Mutating a minibinder against a Lachnospiraceae Asp23/Gls24 protein

A tyrosine on a loop marks one end of this site, near an exposed, valine-rich strand edge and the start of a helix. The target is an Asp23/Gls24 family envelope stress response protein from Lachnospiraceae, possibly a single domain of it. All structures and binding effects here are computed, not measured.

Target: MDTIKIANEVVAVIAALAAMEVDGVKSMAGNITNEMIQKLSKKSLSKGVRVDVNEGRVSVVLMLNIDYNASIPKVSENVQNRVKNAIESMTDLCVLEVVVKVAGVSVA

Starting 66-residue minibinder: GKVEFDVENEEAFRRAVAAVEGKYPFEVRELPPNPDGRARFLVEWDPNAPPPDELFRLIARILAEQ

Predicted complex (target, then binder):
């Protein structure tokens, strides 16, 4: 029984790594690091990423801290595009929605 | 486009919305609050139109102060 079923935590890792690559994203909520993401730290990821996968369709909510000088709508658009592309290129899933929640703004 | 915000200073957020209301096409909805009591707002605008940048700059200042 080798079902190739994408678990929610794998989708969460893909989404988190993609979001962290976008200029203007300072951090994910919960002080989640790239190392914690790569180690699949489920409790830490749940503070910054919510994923719902149902019958090959995905909805993602990302809770982000944004750089004060960044454009919130531009960063949000870039995150949505980057996350959708990453999930759909690495899995057979269809991304229905990526919601960006701004949990905070960081001043540099 | 749409973005959600967690807001501690709800009054300041509402003032920011009022200051730019009528200048740009956007909608704001208040969602059920977070368990910690922070207000939740959803801002939506036409994805094919320019976003309400002035609103978002005001929001960024509000969030940076909390």
């Amino acid at each position: 029984m080798d079902t190739i079923k994408i678990a929610n935590e794998v989708v969460a890792v893909i989404a988190a790594l993609a979001a962290m690559e976008v200029d203007g994203v300072k951090s994910m909520a919960g002080n989640i690091t790239n190392e914690m993401i790569q180690k699949l730290s489920k409790k830490s990821l749940s503070k910054g990423v919510r994923v719902d996968v149902n019958e090959g369709r995905v909805s993602v909510v990302l809770m982000l801290n944004i750089d004060y000088n960044a454009s919130i709508p531009k960063v949000s658009e870039n995150v949505q595009n980057r996350v959708k592309n990453a999930i759909e290129s690495m899995t057979d899933l269809c991304v229905l929605e990526v919601v960006v929640k701004v949990a905070g703004v960081s001043v540099a | 486009g749409k973005v959600e915000f967690d807001v501690e200073n709800e009054e300041a957020f509402r003032r920011a919305v009022a200051a730019v209301e009528g200048k740009y096409p956007f909608e704001v909805r208040e969602l059920p609050p977070n368990p910690d009591g922070r207000a939740r707002f959803l801002v939506e605008w036409d994805p094919n139109a320019p976003p309400p940048d002035e609103l978002f700059r005001l929001i960024a200042r509000i969030l940076a102060e909390q």

The binder's first strand pairs with the target's edge through backbone hydrogen bonds to V100 and V102, while its second helix covers target I72, P73 and that tyrosine, Y68. Mutated positions are always the binder's, and the parent is the best design so far.

Let's talk about K to N at position 2, F to E at 5 and R to L at 61. K2 forms a salt bridge with target E97, F5 rests on I72 and V102, and R61 grazes Y68. Predicted binding suffers badly, and no reliable pose emerges. A charge in F5's hydrophobic spot is a plausible cause.

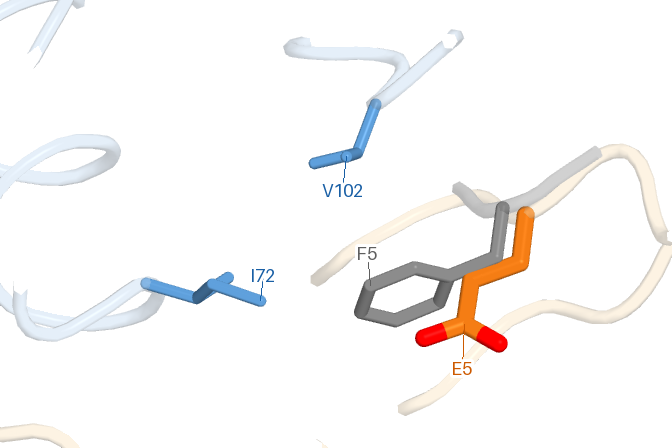
F to E at position 5, overlaid on the parent's pose, with the old side chain gray, the new one orange and target I72 and V102 blue. Throughout, dashed lines are the polar contacts of just the one model drawn; only those that persist from model to model count as bonds in the text.

Next come D to L at position 6, R to H at 40 and A to R at 64. D6 pairs with the charge of target K101, R40 puts a like charge beside it, and A64 touches Y68. Applied to the parent, the set is predicted to favor binding and is carried forward. L6 keeps the backbone bond and contacts target M63 and A103, H40 leans on K101, and R64 reaches V107 as well as Y68. Binder R38 also gains a hydrogen bond to the A103 backbone. Extra packing and less repulsion probably outweigh the lost salt bridge.

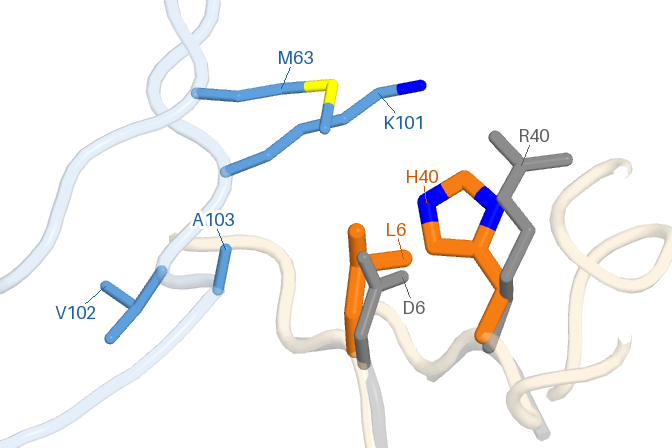
D to L at position 6 and R to H at 40, with target M63, K101, V102 and A103.

Now take E to D at position 4, L to H at 6, R to E at 38 and R to D at 64. E4 lies across target V99 and K101, and the others make the contacts just described. The variant is predicted to be a far poorer binder, with no dependable pose. Lost nonpolar contact and added negative charge may both contribute.

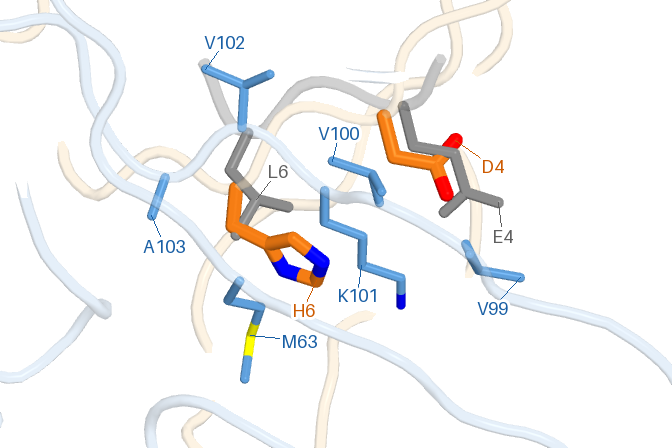
E to D at position 4 and L to H at 6, with target M63 and V99 through A103.

Another variant combines K to G at position 2, F to A at 5, F to Y at 56 and R to Y at 64. Both phenylalanines touch target I72, while K2 meets E97 and R64 meets Y68 and V107. This likely disfavors complex formation strongly. No convincing pose appears, perhaps because alanine leaves a hollow over I72.

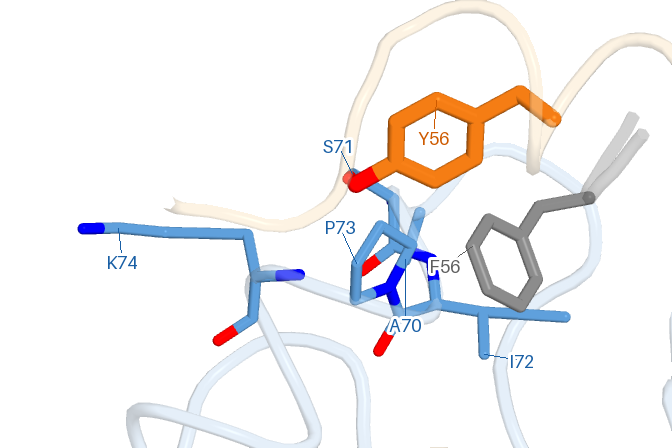
F to Y at position 56, overlaid on the parent's pose, with target A70 through K74.

Consider E to Y at position 4, F to A at 5 and A to D at 60. E4 and F5 line the target's strand, and A60 touches target Y68. Modelled binding drops sharply. The binder shifts, putting Y4 against target M90, T91 and D92, and D60 against L17 near the like charge of E21. A5 holds nothing steadily, suggesting a lost anchor.

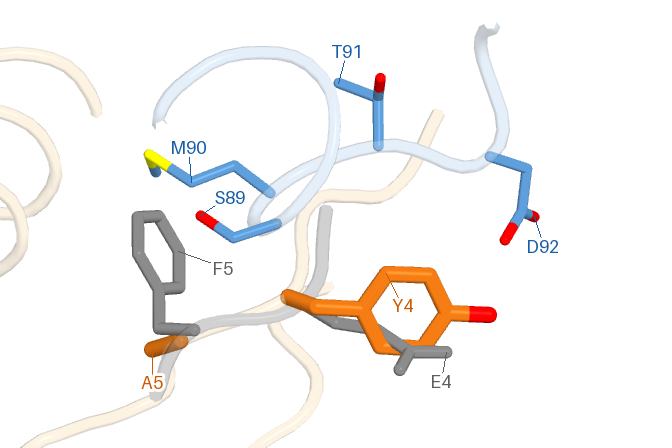
E to Y at position 4 and F to A at 5, with the parent overlaid on the new pose near target S89 through D92.

Then come K to E at position 2, A to D at 12 and P to D at 51. K2 pairs with target E97, A12 has no regular partner, and P51 sits on P73. The set is predicted to be roughly binding-neutral, so the parent stays. The salt bridge disappears, D51 only brushes P73, and binder E4 and F56 lose some contacts. Meanwhile binder V3 gains target P73 and binder N34 hydrogen-bonds to K101, which may compensate.

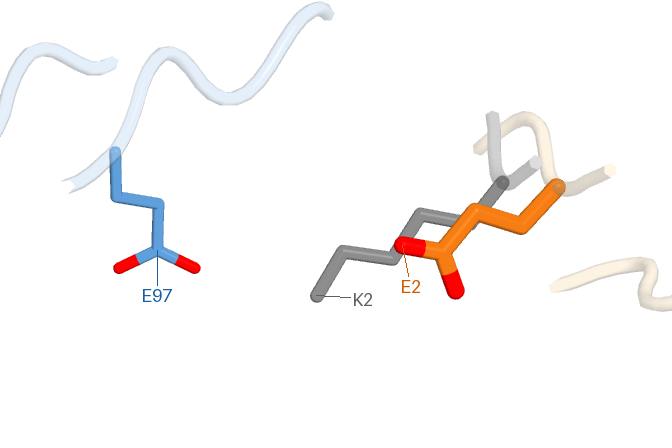
K to E at position 2, with target E97.

Try V to T at position 3, L to Y at 6, P to S at 51 and L to A at 63. V3 skims the target around I72, L6 covers M63 and A103, P51 meets P73, and L63 meets V102 and V105. The expected result is a much poorer binder, without a trustworthy pose. Thinning several hydrophobic contacts together could explain it.

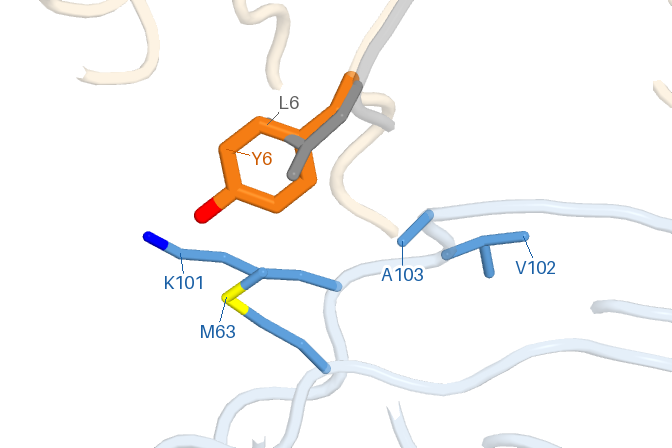
L to Y at position 6, overlaid on the parent's pose, with target M63 and K101 through A103.

V to F at position 3, E to T at 4 and R to K at 38 alter, respectively, a light touch near target I72, packing against V99 and K101, and a bond to the A103 backbone. Complex formation is likely much less favorable. The binder finds no clear placement; F3 may crowd the strand pairing, but no contacts confirm that.

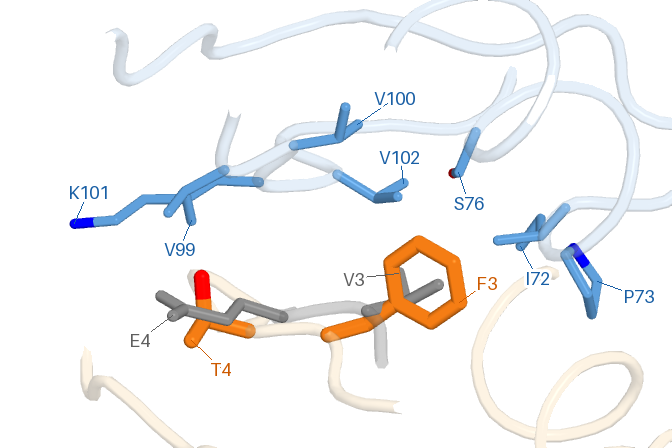
V to F at position 3 and E to T at 4, with target I72, P73, S76 and V99 through V102.

Let's look at E to M at position 4, V to I at 7, Y to E at 24 and I to V at 62. Only E4 steadily touches the target, along V99 to V102. The set helps predicted binding and becomes the parent. M4 keeps the same partners, and binder R64 gains a hydrogen bond to target Y68. Methionine plausibly suits V99 and the hydrocarbon stem of K101 better, though the other mutations could act through the fold.

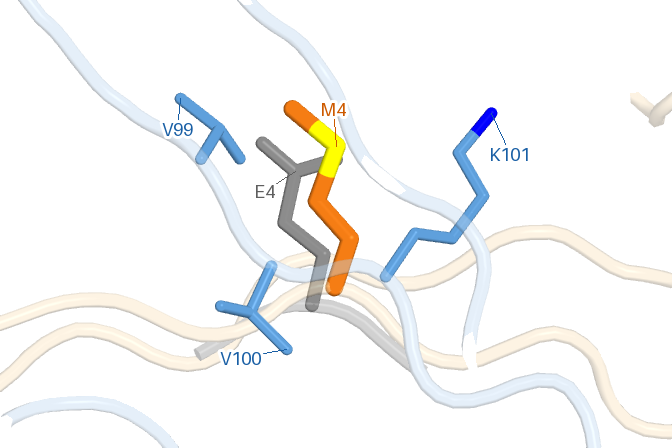
E to M at position 4, with target V99, V100 and K101.

Next are L to Y at position 6, F to W at 56 and R to Y at 64. L6 contacts target M63, K101 and A103, F56 covers I72 and P73, and R64 holds Y68 and V107. Applied to the parent, they disfavor computed binding. Y6 and W56 keep their partners, but Y64 loses the hydrogen bond and trades V107 for V105, while binder P51 leaves P73. The larger rings may fit less snugly.

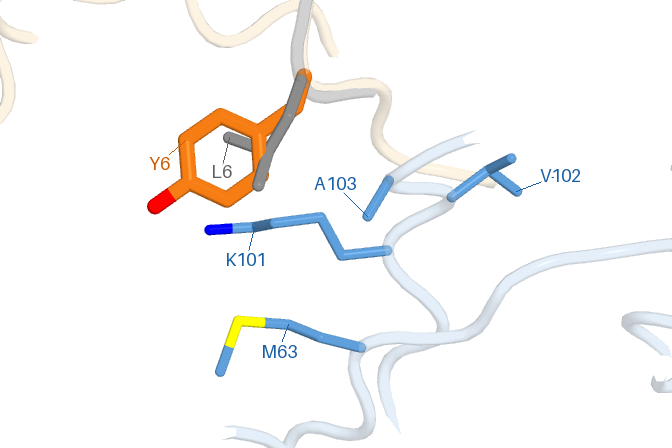
L to Y at position 6, with target M63, K101, V102 and A103.

Take V to Y at position 3, M to W at 4 and R to V at 38. V3 touches target I72, M4 spans V99 and K101, and R38 now only grazes M63 and A103. This is predicted to leave a far weaker binder with no credible pose. The paired strand may lack room for such large rings.

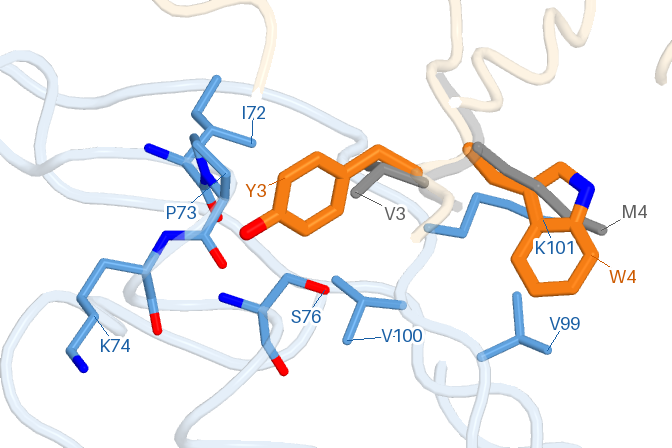
V to Y at position 3 and M to W at 4, overlaid on the parent's pose near target I72, P73, V99 and K101.

E to Q at position 30, L to A at 42 and A to G at 49 replace residues without lasting target contact. They likely leave complex formation about the same and are not kept. The replacements also stay off the target, which fits, although binder L6 slips from target K101.

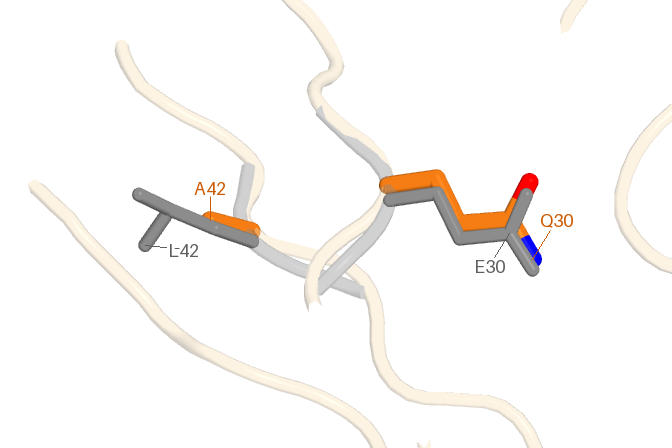
E to Q at position 30 and L to A at 42, with no target residue near enough to draw.

How about F to W at position 5, F to R at 56 and R to T at 61? The phenylalanines cover target I72, P73 and V102, and R61 brushes Y68. Predicted binding is badly hurt, and no pose is reliable. Extra bulk and a charge on this nonpolar patch are the likely problems.

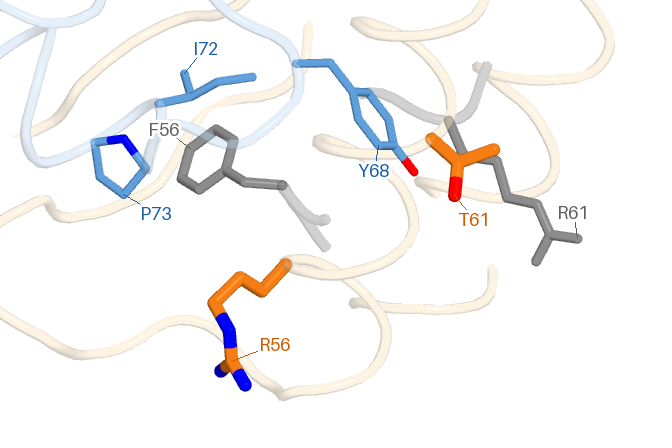
F to R at position 56 and R to T at 61, overlaid on the parent's pose, with target Y68, I72 and P73.

Another set is M to H at position 4, F to N at 5, P to G at 51 and A to S at 60. M4 and F5 lie along the target's strand, P51 on P73 and A60 on Y68. Together the mutations strongly disfavor modelled binding, leaving no settled pose. Polar or smaller replacements presumably bury this surface poorly.

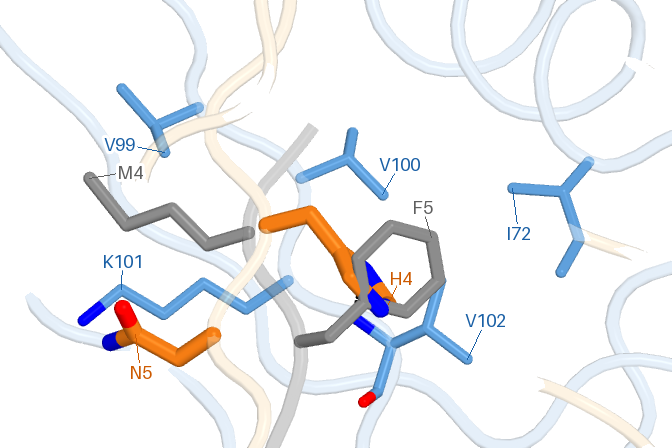
M to H at position 4 and F to N at 5, with target I72 and V99 through V102.

Now try M to L at position 4, A to Y at 60 and L to F at 63. M4 meets target V99 and K101, A60 meets Y68, and L63 meets V105. Against the parent, the prediction is a poorer binder. L4 keeps its partners, Y60 hydrogen-bonds to the target's N69 backbone and touches I72 and V105, and F63 spreads from V102 to V105. However, binder V3 leaves I72, W45 leaves P73, and R64 loses its hydrogen bond. Bulk on the helix may pry other contacts apart.

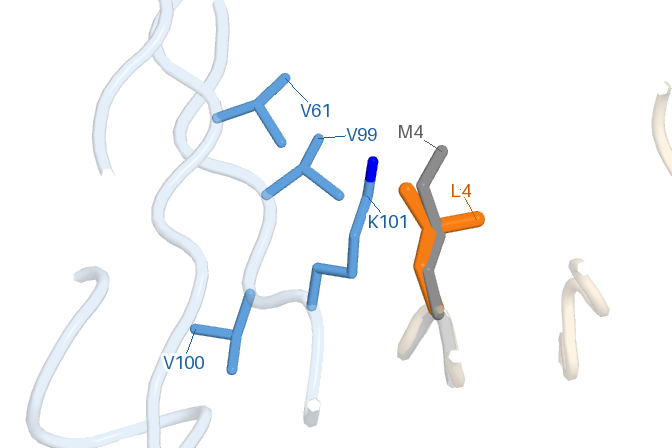
M to L at position 4, with target V61 and V99 through K101.

Consider M to E at position 4, N to D at 34, P to G at 51 and R to A at 64. M4 covers target V99 and K101, N34 skims M63 and K101, P51 touches P73, and R64 holds Y68 and V107. This likely disfavors complex formation. E4 keeps the strand contacts, D34 and G51 make no steady ones, and A64 retains only packing against Y68. Undoing earlier mutations at 4 and 64 may add to the cost of losing the proline.

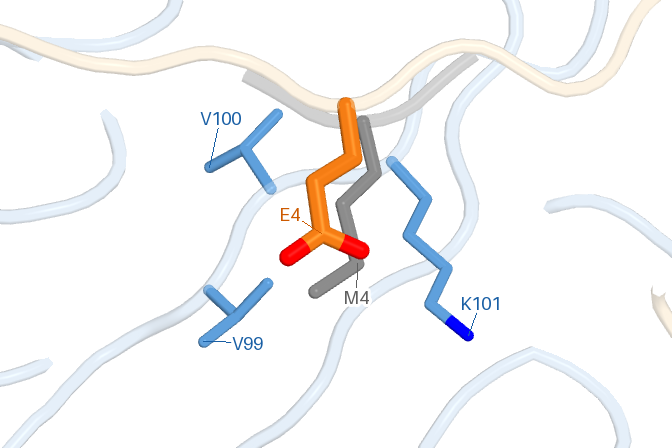
M to E at position 4, with target V99, V100 and K101.

The best design by prediction carries L6, H40 and R64 from one variant and M4, I7, E24 and V62 from another, and its interface is modelled with confidence.

Final sequence: GKVMFLIENEEAFRRAVAAVEGKEPFEVRELPPNPDGRAHFLVEWDPNAPPPDELFRLIARVLREQ

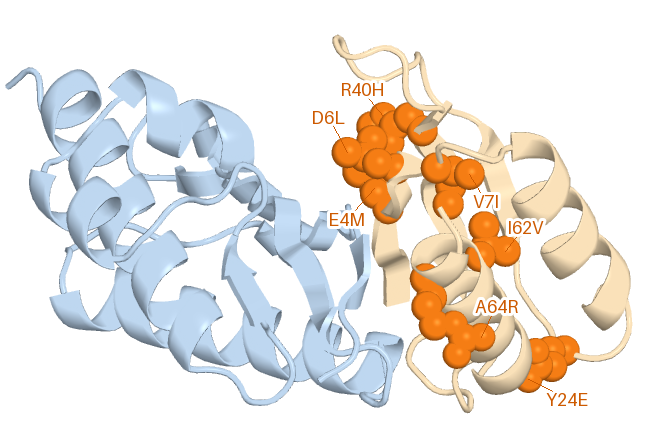
The final complex, with the target pale blue, the binder pale orange and side chains that differ from the start as orange spheres.

So what does this target want? Since the mutations came in groups, individual roles are inferences. The predictions favor a strand whose positions 4 and 6 bond to the backbone of target V100 and V102, with medium-sized nonpolar side chains such as M4 and L6, and a largely uncharged H40 beside target K101. They favor F5 and F56 over target I72, with W45 and P51 on P73; every variant replacing F5 fares far worse. Compact V3 and A60, aliphatic L63 and a long R64 that hydrogen-bonds to target Y68 complete the interface, while the K2 salt bridge looks dispensable. The predictions argue against charge at 5 or 56, shrinking position 5, and crowding 3, 4, 60 or 63 with aromatic rings.